# Minibinder design against a Psychrobacter peptidase C51 domain protein

The target is a peptidase C51 domain-containing protein from Psychrobacter, and the sequence used may cover just one of its domains.

Target sequence: MSYEQHQQQASRVPDRNSAPAIAAANASRVALSRSSGYCARYVRKALQSAGYKFTPNPSAYQYASRGTLAQAGFTKISNDMEPQVGDVVVYNRTSSRPHGHIQIFDGNDWVSDFRQNSISPYSGTYSYTTWRDSQYVDDASDRGIYLAMADK

Starting binder, 74 residues: DDDDSEESYDRFEEEFSELVDRIWRKFRRKHPGASKEAVEALRARIEEFMNMAAKNKRKGLRALKAFAKEFLAQ

Backbone model:
């Protein structure tokens, strides 16, 4: 038994060599101070750089609505779960924001094409979904709320 | 000159995105009191082009350009 076994962390936290941690770190490294309007490009490149495979979309909201994050190996989880490194949030489109929004958690901040001050990239309240790399969804309660919805 | 390259997709994203944004800006300017139905009708049309482009980026962009030409000329 080594010393490392006395420093147990939550089994759900990805280590820094994992795909979600790599994607989040790459997104964090290139994030701007202000929005460029190209959140989907930035998060796409971050995910691709970590080895995630998927067919890209022209708009951020489609990463949820067209099943792209599921194709990449993510599972929809409850929005009430504490954020974890590599979690992806997708905001639905609106008339003023026809592309929606997509962002990834770096362990401290939500990051898209820019480093956000909060989970919300806009003023007001907007519909979103939360996605976690399926390898890090570790119990039935995390998945149970959304498994019934995903079967539809 | 790689059509499926990262640079090629980036240029598609810019072009498609800018057209969608221009269409919505003109709609909002011309119709500031637009009904919920009118807003939803335009959203549905734009979503058709977004879905087409998700399947085939060039086809979707061509279709959006054709729509935008008529819409923006109003």
């Amino acid at each position: 038994m080594s010393y490392e076994q006395h420093q147990q962390q939550a089994s759900r936290v990805p280590d820094r060599n994992s795909a979600p941690a790599i994607a989040a770190a790459n997104a964090s490294r290139v994030a701007l101070s202000r929005s460029s309007g190209y959140c989907a490009r930035y998060v796409r490149k971050a995910l691709q750089s970590a080895g995630y495979k998927f067919t890209p979309n022209p708009s951020a909201y489609q990463y949820a609505s067209r099943g792209t994050l599921a194709q990449a190996g993510f599972t929809k989880i409850s929005n009430d779960m504490e954020p974890q490194v590599g979690d992806v949030v997708v905001y639905n489109r609106t008339s003023s924001r026809p592309h929606g929004h997509i962002q990834i958690f770096d362990g401290n901040d939500w990051v898209s094409d820019f480093r956000q001050n909060s989970i919300s990239p806009y003023s007001g309240t907007y519909s979103y979904t939360t996605w976690r790399d399926s390898q890090y969804v570790d119990d039935a309660s995390d998945r149970g709320i959304y498994l019934a919805m995903a079967d539809k | 000159d790689d059509d499926d390259s990262e640079e090629s997709y980036d240029r598609f994203e810019e072009e498609f995105s800018e057209l969608v944004d221009r269409i919505w800006r003109k709609f909002r300017r011309k119709h500031p009191g637009a009904s919920k139905e009118a807003v939803e009708a335009l959203r549905a049309r734009i979503e058709e082009f977004m879905n087409m482009a998700a399947k085939n980026k060039r086809k979707g962009l061509r279709a959006l350009k054709a729509f935008a030409k008529e819409f923006l000329a109003q």

The site includes a basic patch on a target helix (R41, R44, K45), a loop carrying P56, N57 and P58, a helical stretch with Y61, Q62 and R66, and a loop from R93 to H99. The binder meets it with its first two helices. All structures here are predicted, and every binding outcome is computed from them rather than measured.

Edits always refer to the binder, and each mutant is built on the running best and compared with it.

## 1. E6Q and Y9D

With E6Q and Y9D in the first helix, predicted affinity falls sharply. In the starting binder, E6 forms a salt bridge with target K45, while Y9 lies against target R44 and P56 and hydrogen bonds to the N57 backbone. The mutant cannot be placed reliably, so its contacts are unknown. Losing either the charge or the ring could be responsible.

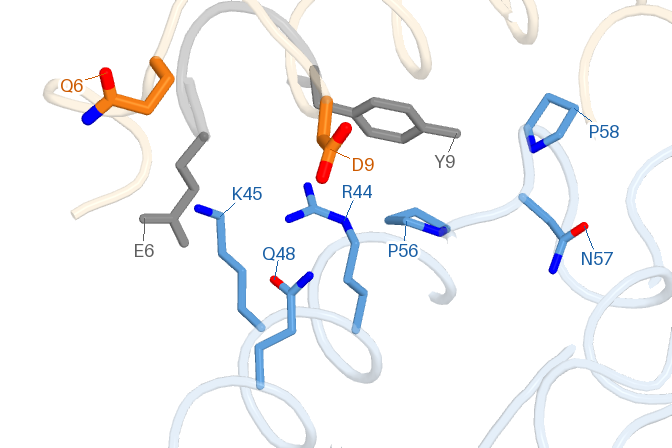
Y9D and E6Q near target R44, K45, P56 and N57, with old side chains gray, new ones orange and target residues blue. Throughout, dashed lines are the polar contacts of just the one model drawn; some don't hold up in repeat predictions, and the text doesn't count them.

## 2. D10N and E13K

Together, D10N and E13K are predicted to diminish binding greatly. Binder D10 forms salt bridges with target R41, R44 and K45, and E13 with R41 and R44. No dependable binding mode emerges for the mutant. Neutralizing one acid and reversing the charge of the other probably spoils the match to this basic patch.

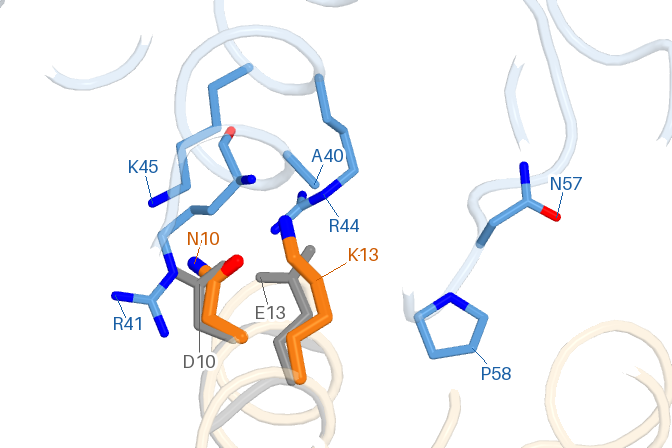
E13K and D10N laid onto the earlier pose, beside target R41, R44 and K45.

## 3. E6Y and D10N

E6Y paired with D10N sends predicted affinity steeply down. Both edits remove acids that pair with the target's basic patch, and the modelled placement becomes too uncertain to give new contacts. D10N recurs from mutant 2, which suggests that its charge matters, although neither mutant isolates it.

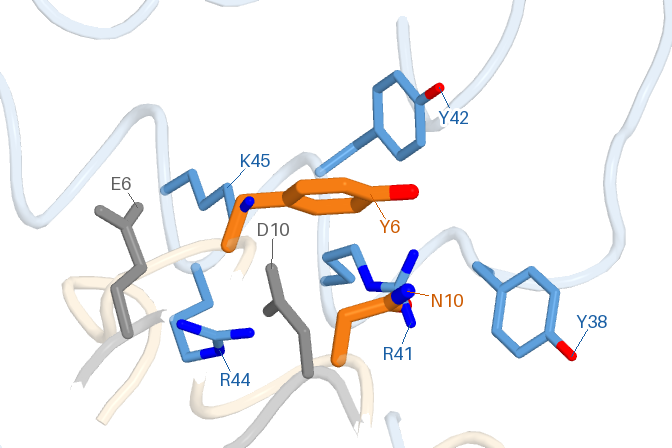
D10N and E6Y laid onto the earlier pose, near target R41, R44 and K45.

## 4. W24F and N51D

W24F and N51D leave predicted affinity about level. In the first helix, W24 rests against target S95 and P98, whereas phenylalanine reaches only P98. In the second, D51 keeps the asparagine's hydrogen bond to target Q62 and adds a salt bridge to R66. The changes may offset each other or may both matter little. The starting design remains the running best.

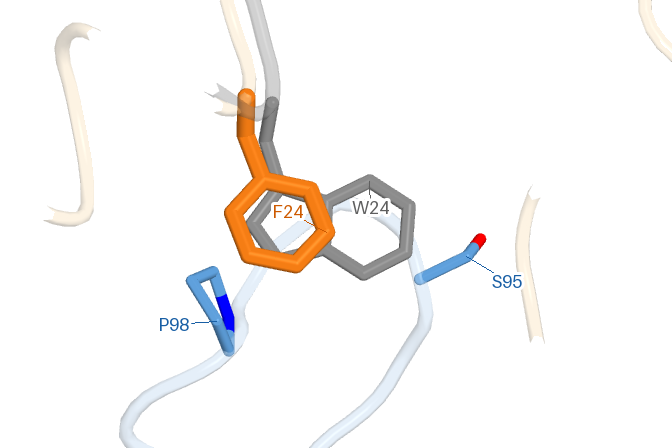
W24F beside target S95 and P98.

## 5. Y9F and R43Q

Predicted affinity rises with Y9F and R43Q. Without the tyrosine hydroxyl, F9 makes no hydrogen bond to the target N57 backbone, but its ring lies against R44, P56 and N57. In the second helix, Q43 still touches target R93 without putting a positive charge next to it, as R43 does.

Elsewhere, binder S17 gains a hydrogen bond to the target P58 backbone, while M50 and A54 lose contacts. Relief of repulsion is a plausible explanation, but the edits cannot be credited separately. Both are carried forward in the new running best.

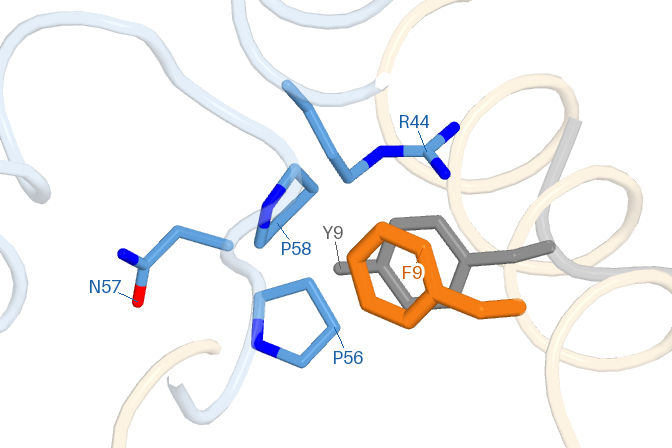
Y9F among target R44, P56, N57 and P58.

## 6. W24F

On its own, W24F makes no appreciable difference to predicted binding. Phenylalanine here covers target S95 and P98 just as tryptophan does, so the smaller ring appears sufficient. The running best keeps W24.

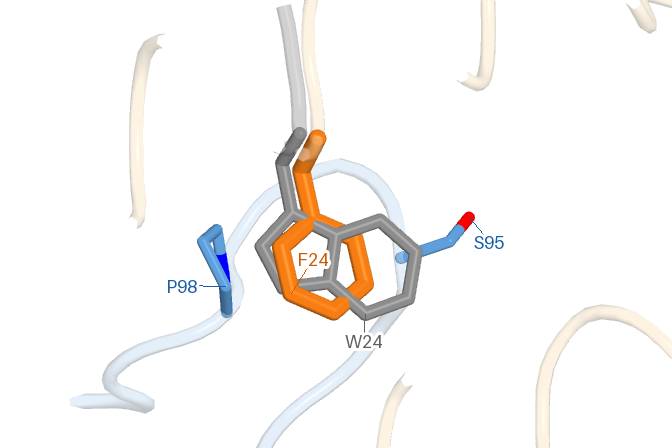
W24F next to target S95 and P98.

## 7. F9L

The single edit F9L is predicted to diminish binding severely. Leucine still meets target R44 and P56 but no longer reaches N57. Binder E13 also loses its salt bridge to target R41, and S17 its hydrogen bond to the P58 backbone. Hydrophobicity alone seems insufficient: a broad, flat ring may fit this surface better and help seat the first helix.

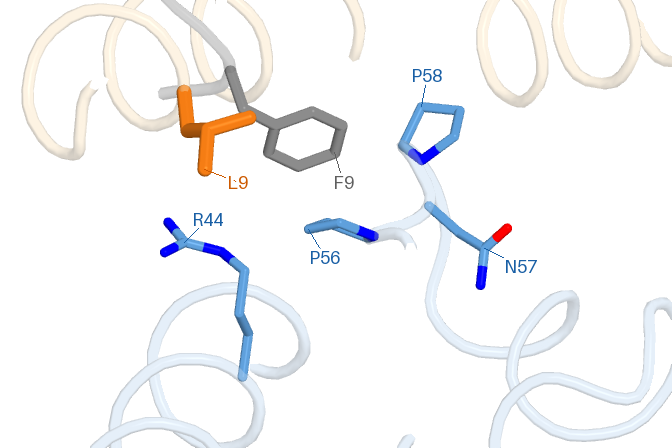
F9L with target R44, P56, N57 and P58.

## 8. F9N and M50Q

Combining F9N with M50Q brings a large fall in predicted affinity. N9 only grazes target P56, giving up the ring's contacts with R44 and N57. In the second helix, M50 leans on target Q62, while Q50 hydrogen bonds to S59, Y61, Q62 and the P98 backbone. These added bonds do not rescue the mutant. Given mutant 7, the missing ring is the likelier cause, though M50Q may contribute.

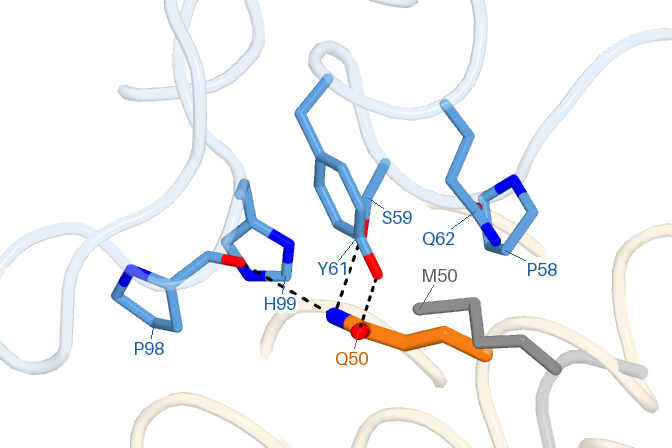
M50Q surrounded by target S59, Y61, Q62 and P98.

## 9. M50A and K55E

M50A and K55E, both in the second helix, are predicted to boost binding. Where methionine leans on target Q62, A50 hydrogen bonds to it through the binder backbone. K55 has no stable partner on the target, but E55 forms a salt bridge with R66. Binder N51 also gains a hydrogen bond to Q62 and A54 meets R66, although S17, R28 and Q43 lose contacts.

A smaller side chain may let the helix settle closer, and the acid complements the arginine, but their shares are unknown. This mutant becomes the running best.

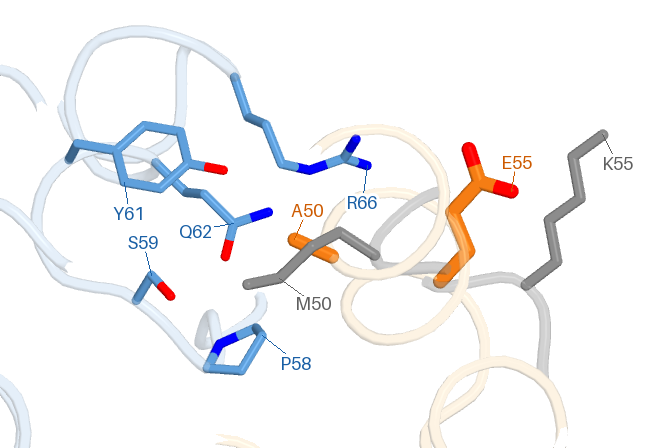
M50A and K55E near target Y61, Q62 and R66.

## 10. R28A and A50L

With R28A and A50L, predicted affinity falls. Shortening R28 in the first helix removes its hydrogen bond to the target S95 backbone. L50 presses against target P58, Y61 and Q62, but lacks alanine's backbone hydrogen bond to Q62. Either lost bond could explain the decline, and the added bulk does not compensate.

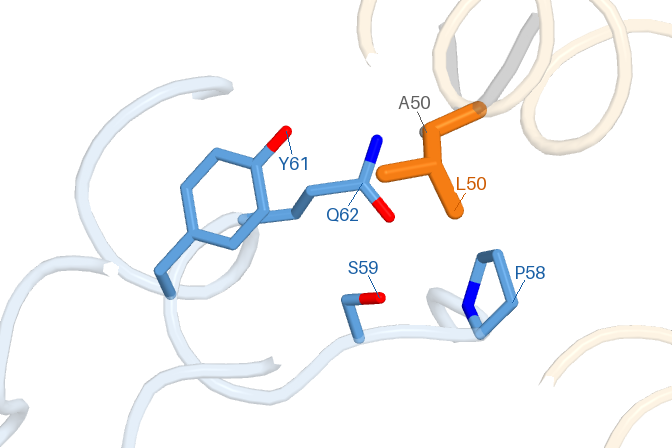
A50L facing target P58, Y61 and Q62.

## 11. W24F and M52L

Predicted affinity holds steady under W24F and M52L. F24 again preserves the contacts with target S95 and P98, and neither methionine nor leucine at binder position 52 consistently touches the target. Neither edit is kept.

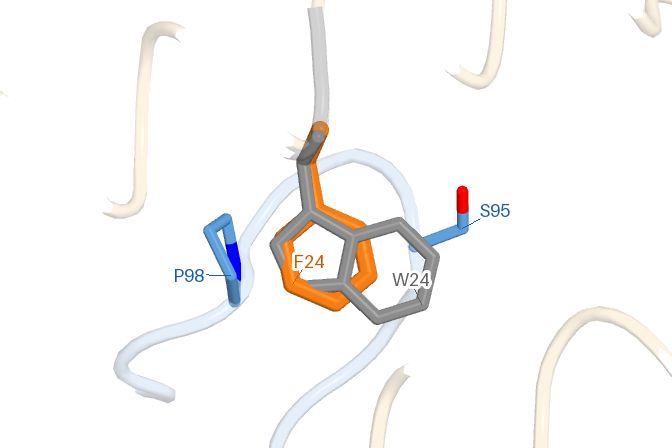
W24F alongside target S95 and P98.

## 12. E6R and F9L

E6R with F9L is predicted to diminish binding drastically. In the running best, E6 touches target K45 and F9 covers R44, P56 and N57, but the mutant has no trustworthy placement. Arginine might repel K45. However, F9L alone causes a large predicted loss in mutant 7, so little can be concluded about E6R.

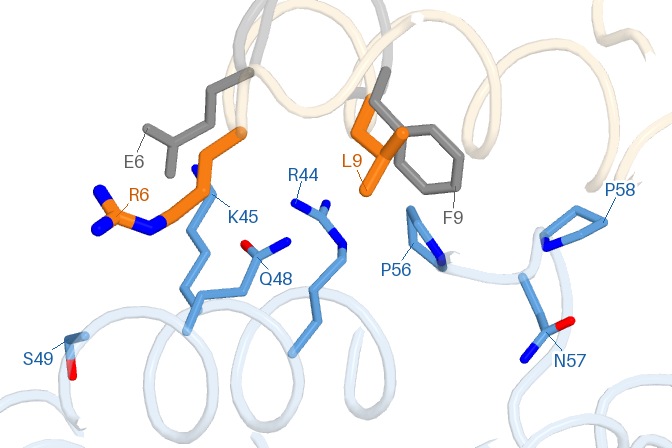
F9L and E6R laid onto the earlier pose, near target R44, K45, P56 and N57.

## 13. D4S and E14P

Predicted affinity falls a long way with D4S and E14P. Binder position 4 lies in a loop and makes no lasting target contact either way. E14 sits against target Y38 and forms a salt bridge with R41, whereas P14 does neither, and the binder shifts on the target. E14P is the probable cause, since proline both removes the charge and tends to distort a helix.

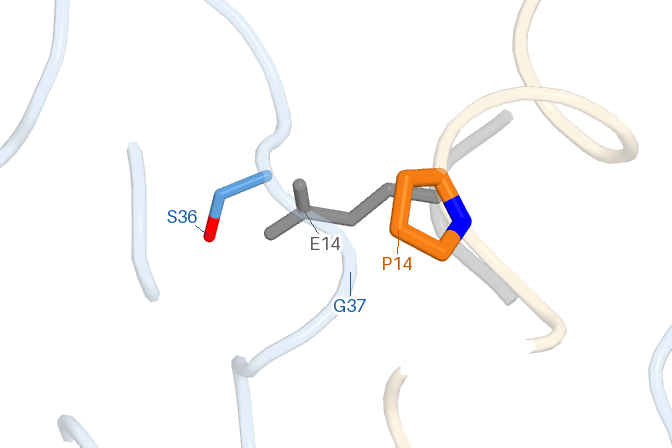
E14P near target S36 and G37, with the old binder laid onto the new pose.

## 14. F12M and A50S

F12M and A50S together leave predicted binding essentially unchanged. In the first helix, M12 takes over phenylalanine's contact with target P58. S50 only brushes P58, S59, Y61 and Q62, without alanine's backbone hydrogen bond. Binder S17 gains a hydrogen bond to target H99, while A54 loses touch with R66. The running best stands.

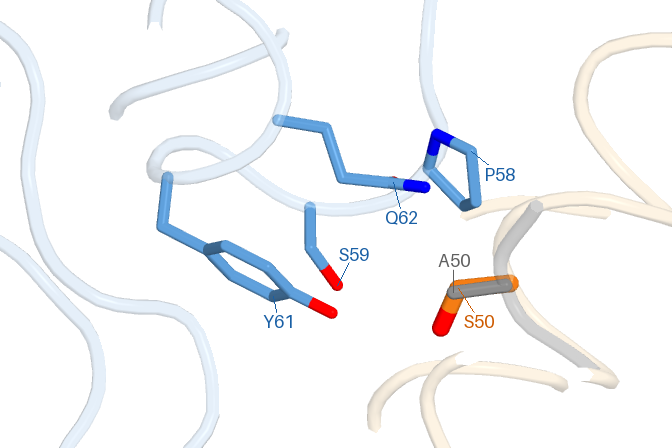
A50S near target P58, S59, Y61 and Q62.

## 15. F12M

F12M alone is predicted to boost binding. Methionine, like phenylalanine, rests on target P58. Binder Q43 regains contact with target R93, and N51 loses a hydrogen bond to R66. These contacts do not clearly explain the gain, though a flexible side chain may fit the proline better. The comparison with mutant 14 suggests that A50S cancels the benefit there. F12M joins the running best.

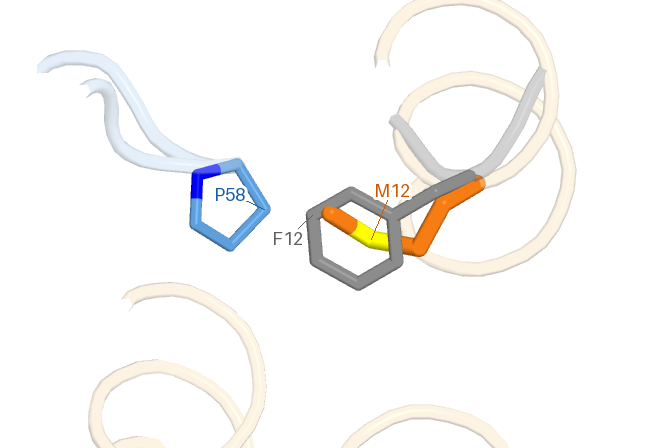
F12M against target P58.

## 16. A50P

A50P causes a steep fall in predicted affinity. Proline touches target Q62, but the backbone hydrogen bond disappears. Binder Q43, E47 and N51 also lose contacts with target R93, Y61 and R66, respectively. Proline probably distorts the second helix, disturbing its neighbors along with its own position.

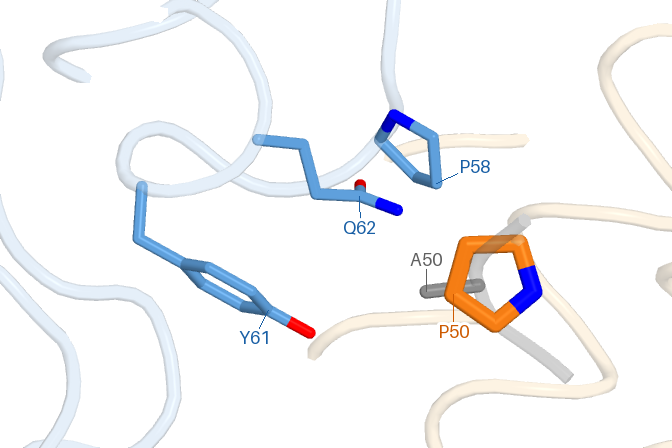
A50P beside target P58, Y61 and Q62.

## The resulting design

The overall best is mutant 15, which carries Y9F, F12M, R43Q, M50A and K55E. Its interface is modelled with confidence, and its predicted affinity is far above that of the starting design.

Final sequence: DDDDSEESFDRMEEEFSELVDRIWRKFRRKHPGASKEAVEALQARIEEFANMAAENKRKGLRALKAFAKEFLAQ

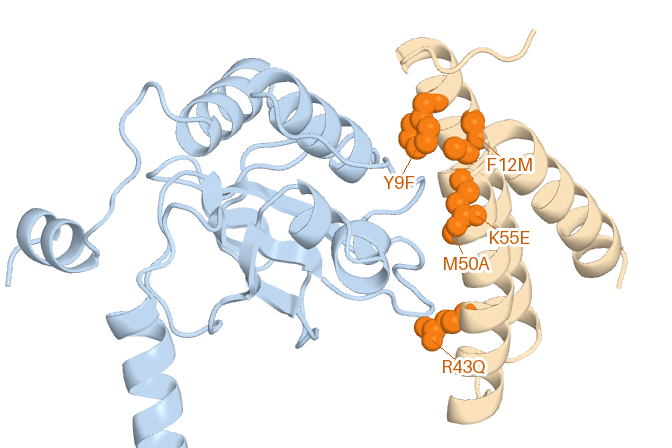
The final complex, with the target pale blue, the binder pale orange and side chains that differ from the start as orange spheres.

## What this target wants from a binder

The predictions favor a first helix that presents acids at positions 10, 13 and 14 to the target's basic patch, and an aromatic ring at position 9 against target R44 and the P56 loop. Methionine is preferred to phenylalanine at position 12, where it joins F16 on target P58. Further along, binder S17, V20 and D21 engage target H99, and R28 reaches the S95 backbone. Tryptophan and phenylalanine serve about equally at position 24, over target P98.

On the second helix, the favored design places neutral Q43 and acidic E47 by target R93, with small A50 and polar N51 at Q62. The support for Q43, A50 over methionine, and E55 comes from paired edits, and the E55 salt bridge to target R66 is not evident in the final model.

The predictions argue against losing the ring at position 9, stripping acids from the face that meets the basic patch, and putting proline into either contact helix. Extra hydrogen bonds or salt bridges do not by themselves ensure better predicted binding.